# Reading a minibinder's interface with a GntR family regulator

The starting design was an 84-residue helical minibinder that laid two helices against its target, a GntR family transcriptional regulator from Eubacteriales.

Target sequence: MAFEEGVSIYLQVARMVEDDILAGRLGAEDPVPSTNAFARHFNINPATVAKGFALLVDEGIIYKRRGLGMFVTPQGREIVRGKRRRTFFETRIPALCAEARALGVEPAQFAAAVRNCMEQNGGEKI

Starting design: DWDEVARRLRRLWLRRIHALIDERKRRSGDGDEEAYRALLDEMYFAMYLLMHELSRHKDAGGSIEEFVAYFWREFRAFERRILA

The two are predicted to dock like this:
């Protein structure tokens, strides 16, 4: 696993756990890897991992069980999904459209390409 | 259905591992809570890695049966170590 330069490591830690929740690798009420185990495996400062996990706690995505570690909240996946959908439609799509316009891609051509891409692997990616 | 497989295997892993750790506590009778917590952490992380392997196995076109066999090999290895 490689971290992106110019982005705070703790933000990337939080995103990794969010991705695991979205992909179904971590389900509601499942344990999240401990800060120490995560830090050791990915060779990250434990305090940096803890900071990333604290963000997820503050957002209600994971919670601490005393003496047992961190667990995914019942609502965690939906919170992540909602946040990522807002970013997707409010930031990612507009940026992609701007690029498509700069490249001279016609709206109908763009729409068809997106539809084909989504339909090729629709049911199996999730 | 791979999502259902993942959910069932995570539930199974968690149930079996908690039972194993409880059994080890009963057998030993010692109060080394740090050692038991470390073992629990290791087993939670093993589940995490198994789910990443499930994703890779699915993406590579592997069969559910092959992954389930792998899952049980990993669980039995942990079981032998914990109860030894």
């Amino acid at each position: 696993m490689a971290f992106e330069e110019g982005v705070s490591i703790y933000l990337q830690v939080a995103r990794m756990v969010e991705d695991d929740i979205l992909a179904g690798r971590l389900g509601a009420e499942d344990p999240v890897p401990s800060t120490n185990a995560f830090a050791r495996h990915f060779n990250i400062n434990p305090a940096t991992v803890a900071k990333g996990f604290a963000l997820l706690v503050d957002e209600g995505i994971i919670y601490k069980r005393r003496g047992l570690g961190m667990f995914v909240t019942p609502q965690g996946r939906e919170i992540v999904r909602g946040k990522r959908r807002r970013t997707f439609f409010e930031t990612r799509i507009p940026a992609l459209c701007a690029e498509a316009r700069a490249l001279g891609v016609e709206p109908a051509q763009f729409a068809a390409a997106v539809r084909n891409c989504m339909e090729q692997n629709g049911g199996e990616k999730i | 259905d791979w999502d259902e497989v993942a959910r069932r295997l995570r539930r199974l892993w968690l149930r079996r591992i908690h039972a194993l750790i409880d059994e080890r506590k009963r057998r030993s009778g010692d109060g080394d809570e740090e050692a038991y917590r470390a073992l629990l952490d290791e087993m939670y992380f093993a589940m995490y890695l198994l789910m990443h392997e499930l994703s890779r196995h699915k993406d590579a076109g592997g069969s559910i049966e092959e992954f389930v066999a792998y899952f049980w090999r990993e669980f039995r290895a942990f079981e032998r170590r914990i109860l030894a």

Every structure and outcome here was computed, and none was measured in a laboratory.

The binder's second helix supplied most of the interface. Its Tyr44 and Met47 rested on target Pro31, while Phe45, Tyr48 and Leu49 covered a patch formed by target Leu26, Pro33, Ala37 and His41. Binder Tyr48 and His52 hydrogen-bonded to target Asp20, and binder Met51, His52 and Ser55 gathered around target Arg25. From the first helix, Leu14 also met target Pro31, and Arg10 reached target Gly24 and Asp30.

Each mutant was made from the best design so far, which I will call the working design, and was compared with it.

## 1. K58M

After K58M, the binder showed about the same predicted affinity as the starting design. Lys58, on the second helix, had only grazed target Ile126, and methionine found no lasting partner. A hydrogen bond from binder His52 to target Arg25 also disappeared, at no evident cost. Lys58 stayed.

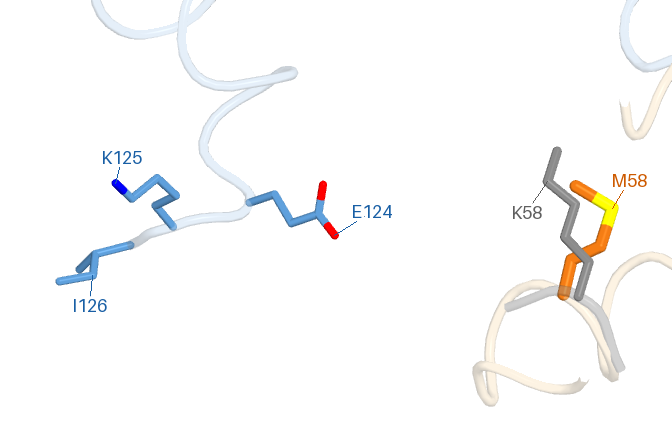
K58M near target Glu124, Lys125 and Ile126, with the old side chain in gray, the new one in orange and target residues in blue. Dashes in these pictures mark polar contacts in a single prediction; the discussion ignores those that don't recur across predictions.

## 2. R10L

The predicted change in binding for R10L was a large decrease. Arg10 had formed a salt bridge with target Asp30 and a hydrogen bond to the backbone of Gly24. Leucine can make neither, and it merely brushed Asp30. A new contact between binder Tyr44 and target Phe71 evidently could not compensate, and the mutation was dropped.

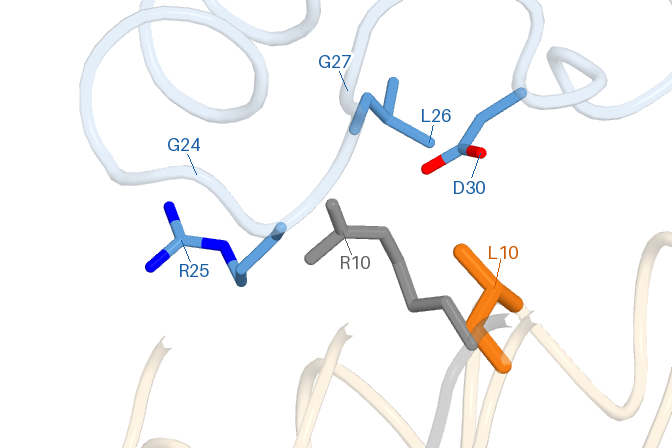
R10L beside target Gly24, Arg25, Leu26, Gly27 and Asp30.

## 3. R10M

With R10M, the binder's modelled hold on the target loosened sharply. The mutant could not be placed reliably, so there were no new contacts to read. Methionine is long and flexible but uncharged, which suggested that reach could not replace arginine's polar bonds to target Gly24 and Asp30. Arg10 remained.

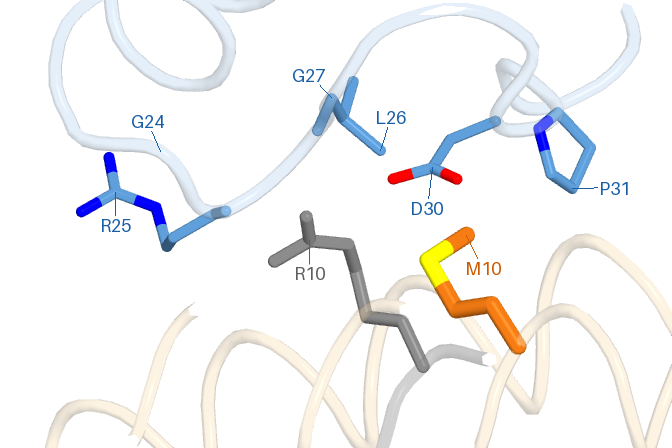
R10M with the target loop around Gly24, Asp30 and Pro31.

## 4. Y48W

The predicted affinity of the Y48W mutant, set against the working design, came out ahead. Tyrosine, in the middle of the second helix's binding face, had lain against target Asp20, Leu26 and Pro33. Tryptophan kept the Asp20 hydrogen bond and the Pro33 contact, and now reached target Met1, His41 and Phe42. Its larger ring probably filled this patch better while still offering a hydrogen-bond donor. Y48W entered the working design.

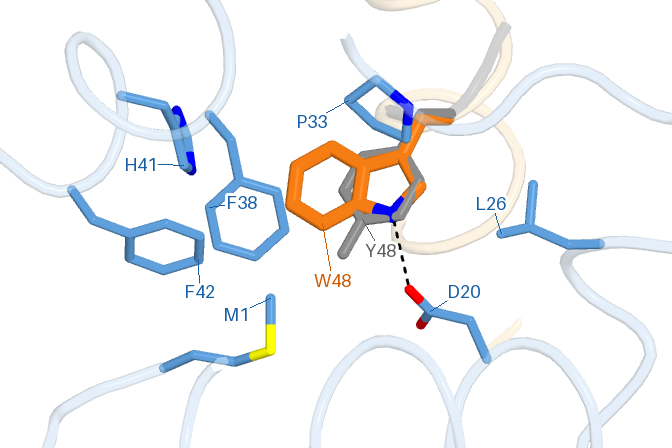
Y48W among target Met1, Asp20, Leu26, Pro33, Phe38, His41 and Phe42.

## 5. K58R

The K58R mutant's computed affinity seemed about the same as that of the working design. Neither lysine nor arginine held a steady contact from this spot on the second helix, so exchanging one positive charge for another presumably changed little. The mutation was not kept.

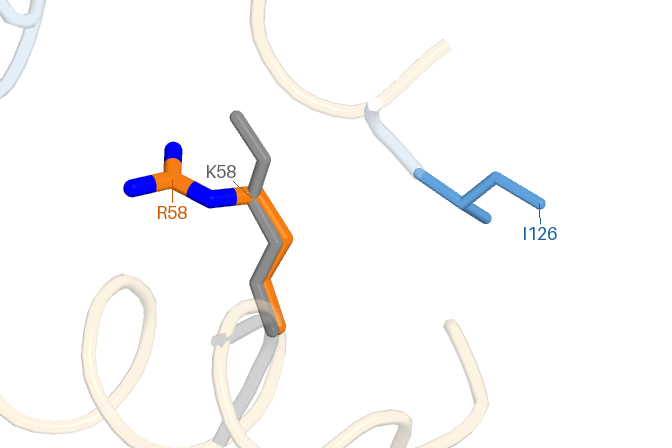
K58R near target Ile126.

## 6. L40E

After L40E, the binder showed a large loss in predicted affinity. Leu40, on the second helix, had made only glancing contact with target Leu68, and glutamate made none that lasted. So small a contact hardly explained the loss. A charge may have been costly beside a hydrophobic target residue, or it may have disturbed the binder's own packing. Leu40 stayed.

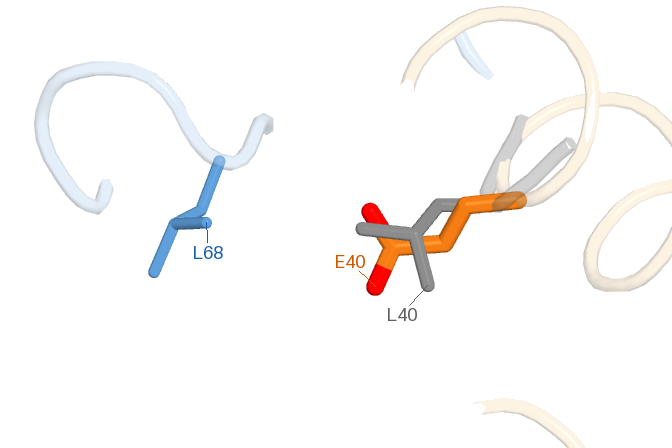
L40E beside target Leu68.

## 7. M51Q

For M51Q, the computed change in binding was a decrease. Both side chains lay against target Arg25, while binder Arg10 shifted its packing from target Leu26 to Asp30. Methionine plausibly suited the hydrocarbon stretch of Arg25 better than a polar amide did. The working design kept Met51.

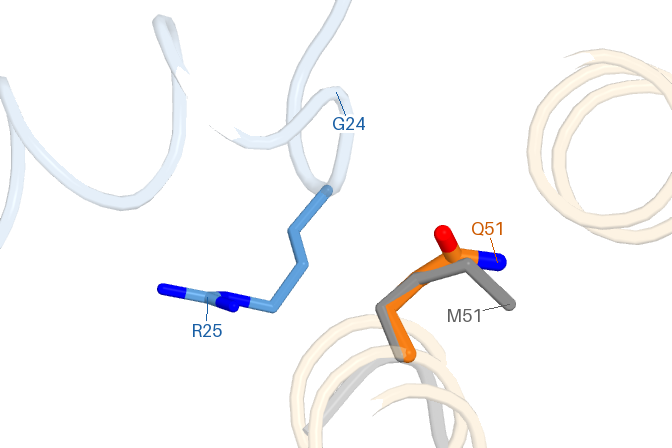
M51Q next to target Gly24 and Arg25.

## 8. R37K

With R37K, the predicted hold on the target was essentially unchanged. Arg37, on the second helix, had hydrogen-bonded to the backbone of target Gly67, which lysine only skimmed. That bond apparently contributed little. Arg37 was left in place.

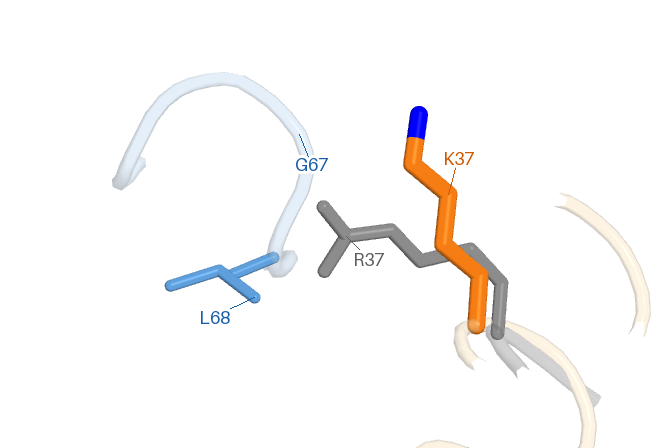
R37K near target Gly67 and Leu68.

## 9. D3E

Set against the working design, the D3E mutant came out ahead in modelled affinity. Asp3, near the start of the first helix, had no stable target contact. Glutamate settled against target Gly24 and formed a salt bridge with Arg77. One extra methylene probably brought the same negative charge within reach of a partner. D3E was carried forward alongside Y48W.

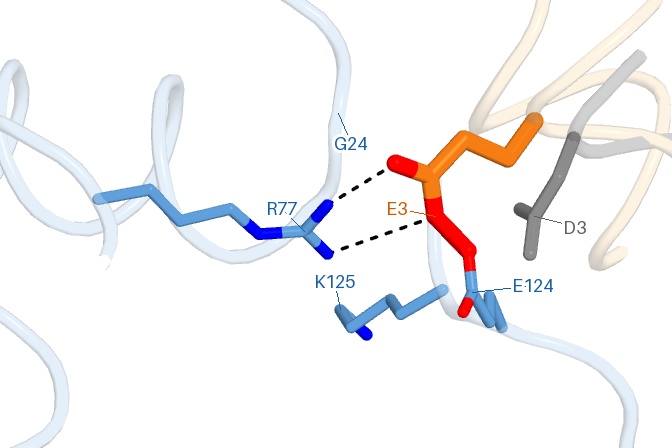
D3E with target Gly24, Arg77, Glu124 and Lys125.

## 10. Y44R

The Y44R mutant's predicted affinity appeared to match that of the working design. Tyr44 had leaned on target Pro31 and Phe71. Arginine kept the proline contact, gave up Phe71 and hydrogen-bonded to the backbone of target Leu68. The exchange may have roughly balanced, and Tyr44 stayed.

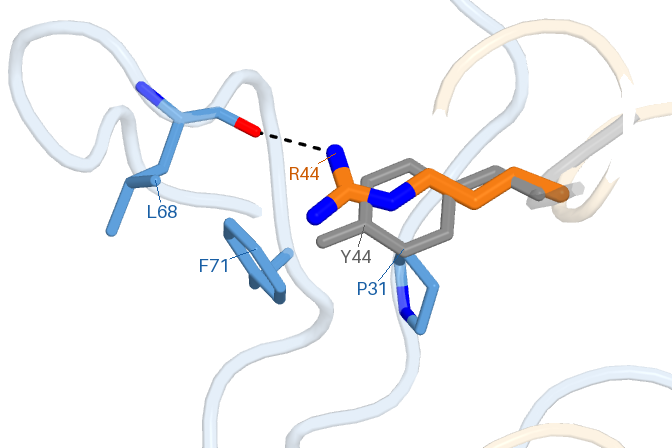
Y44R among target Pro31, Leu68 and Phe71.

## 11. R10Y

After R10Y, the binder showed a steep loss in expected affinity, and its position on the target became uncertain. Arg10 had stretched along target Arg25 and Leu26 while bonding to Gly24 and Asp30. Tyrosine offers bulk and a hydroxyl, but like leucine and methionine it lacks a positive charge, which was likely part of what this loop needed. Arg10 was retained.

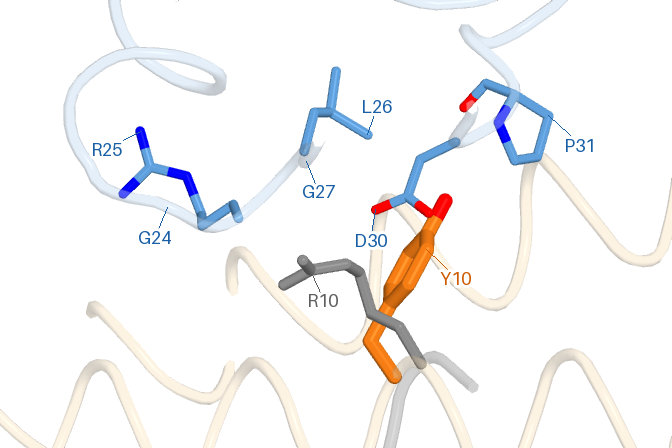
R10Y beside target Gly24, Arg25, Leu26 and Asp30.

## 12. R15E

The predicted change in binding for R15E was negligible. Neither residue engaged the target from this first-helix position, which probably explained why a charge reversal was tolerated. Binder Arg37 lost its hydrogen bond to target Gly67, again without apparent penalty. The mutation was not adopted.

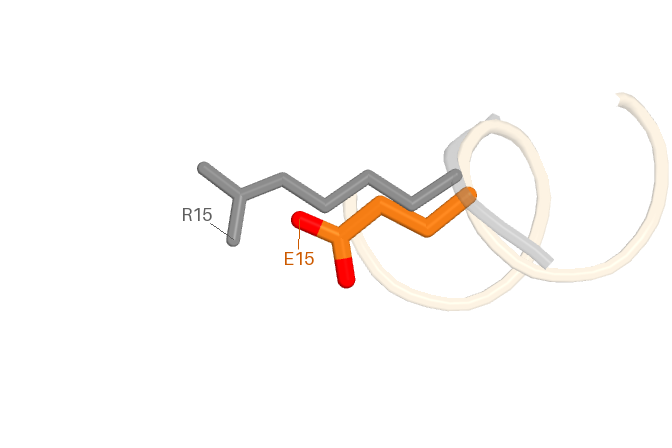
R15E, with no target residue close enough to be drawn.

## 13. F45L

With F45L, the binder's computed grip stayed about the same. Leucine covered target Pro33, Ala37 and His41, as phenylalanine had. Nearby, binder Trp48 traded target His41 for Phe38 and binder Leu49 picked up His41, while Arg10 gained a hydrogen bond to the backbone of target Arg25. A hydrophobic side chain seemed sufficient at position 45, even without a ring. Phe45 stayed.

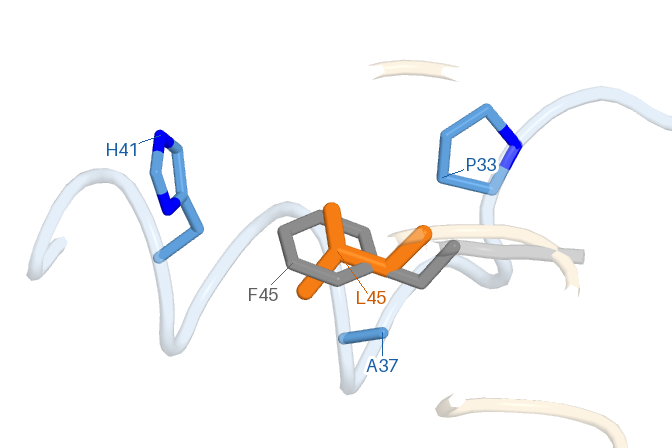
F45L against target Pro33, Ala37 and His41.

## 14. E3Q

The predicted affinity of the E3Q mutant came out even with the working design. Glutamine gave up target Gly24 and the Arg77 salt bridge, but it nestled against Ala23 and hydrogen-bonded to that residue's backbone. Binder Trp48 also lost contact with target Leu26. The charge at position 3 thus looked replaceable when a side chain of similar length found another polar partner. Glu3 remained.

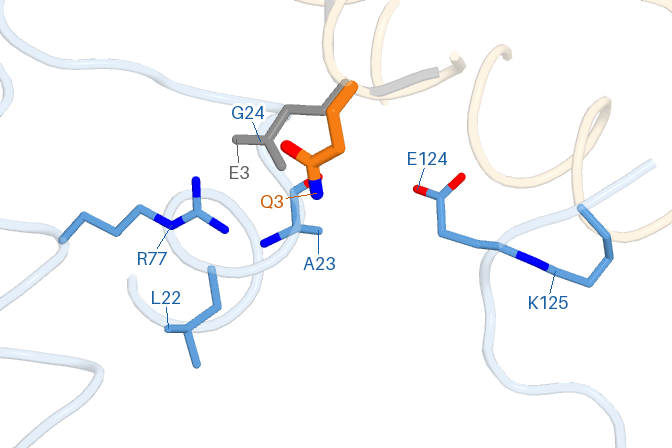
E3Q near target Leu22, Ala23, Gly24 and Arg77.

## 15. H52G

The H52G mutant's modelled affinity appeared lower than that of the working design. His52 had hydrogen-bonded to target Asp20 and rested against Arg25, whereas glycine scarcely reached Arg25. Elsewhere, binder Arg10 and Trp48 gained contacts with target Arg25 and Phe38, respectively, and binder Arg37 lost its bond to target Gly67. Losing the histidine's contacts was the likely cause, though glycine also tends to destabilize helices. His52 was kept.

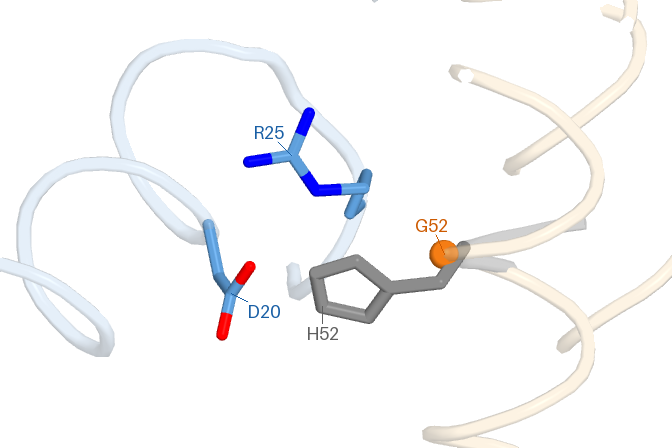
H52G beside target Asp20 and Arg25.

## 16. E3F

After E3F, the binder showed a loss in predicted affinity. Phenylalanine lay against target Ala23, Gly24 and Arg77, but could form neither glutamate's salt bridge nor glutamine's hydrogen bond. Together with the shorter aspartate, this suggested that position 3 needed both reach and polarity. Glu3 stayed.

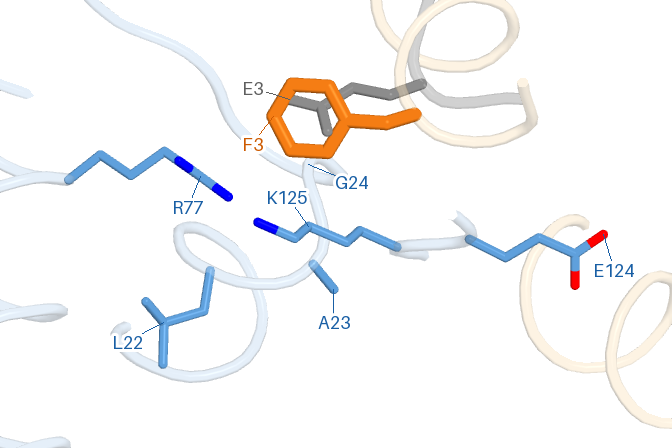
E3F with target Leu22, Ala23, Gly24 and Arg77.

## 17. W2M

The computed change in binding for W2M was a large decrease. Trp2, at the start of the first helix, had only brushed target Ile126, and methionine had no persistent contact. The contacts did not explain a drop of this size, though the tryptophan may have supported the binder's own fold. The mutation was discarded.

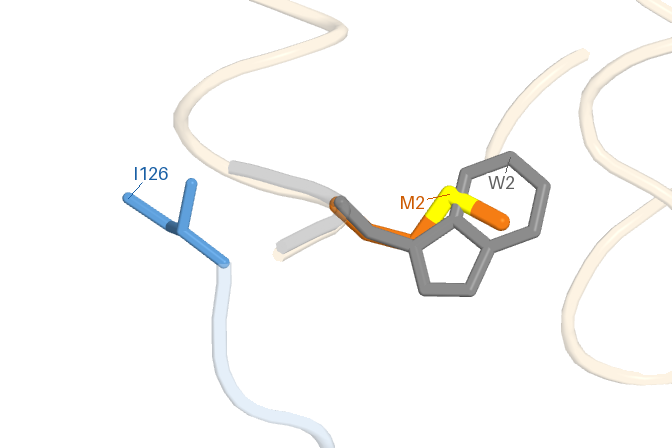
W2M near target Ile126.

## 18. L14R

With L14R, the predicted hold on the target loosened. Arginine preserved leucine's contact with target Pro31 and added a salt bridge to Asp30 and a hydrogen bond to the backbone of Glu29. Binder Arg10 also gained a bond to the backbone of target Arg25. However, the new charge sat close to target Arg65, and repulsion or the cost of shedding water may have outweighed those gains. Leu14 stayed.

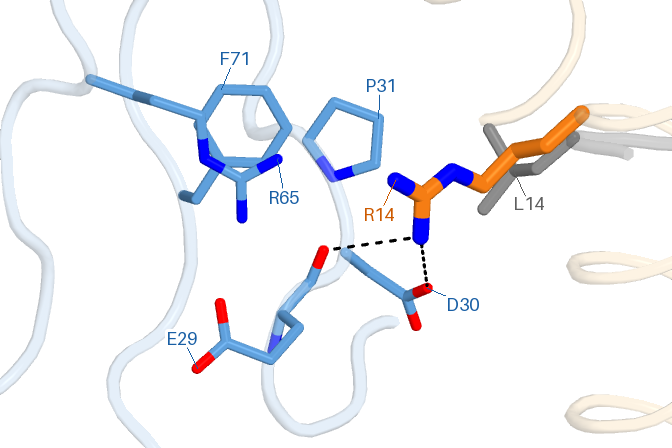
L14R among target Glu29, Asp30, Pro31, Arg65 and Phe71.

## The final design and what this target wants

The best design overall carried D3E/Y48W. It was predicted to bind far better than the starting design, and its interface was modelled with confidence.

Final design: DWEEVARRLRRLWLRRIHALIDERKRRSGDGDEEAYRALLDEMYFAMWLLMHELSRHKDAGGSIEEFVAYFWREFRAFERRILA

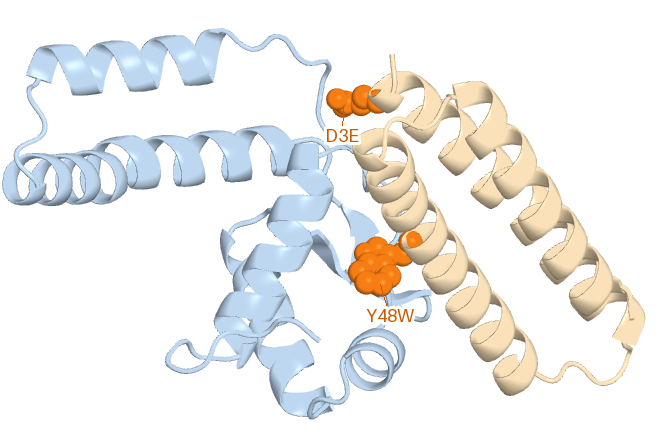
The whole final complex, with the target in pale blue, the binder in pale orange and the D3E/Y48W side chains as orange spheres.

On the binder's first helix, the predictions strongly favored arginine at position 10, bonded to target Asp30 and the Gly24 backbone, over leucine, methionine or tyrosine. Position 3 did best with a polar side chain long enough to find a partner, either glutamate or glutamine. At position 14, against target Pro31, leucine was preferred to arginine.

On the second helix, they favored tryptophan at position 48, bonded to target Asp20 and spanning Leu26, Pro33, His41 and Phe42 in the final model. They also favored methionine at 51 against target Arg25, and histidine at 52 as another partner for Asp20. Binder position 45 accepted either hydrophobic residue tried, and 44 accepted tyrosine or arginine. The mutations at 15, 37 and 58 made little difference.

The predictions argued against glycine at binder position 52, a polar amide at 51, phenylalanine at 3, and a positive charge near target Arg65, even one that brought extra bonds. They also favored keeping binder Trp2 and Leu40, whose replacements were very costly although both residues had hardly met the target.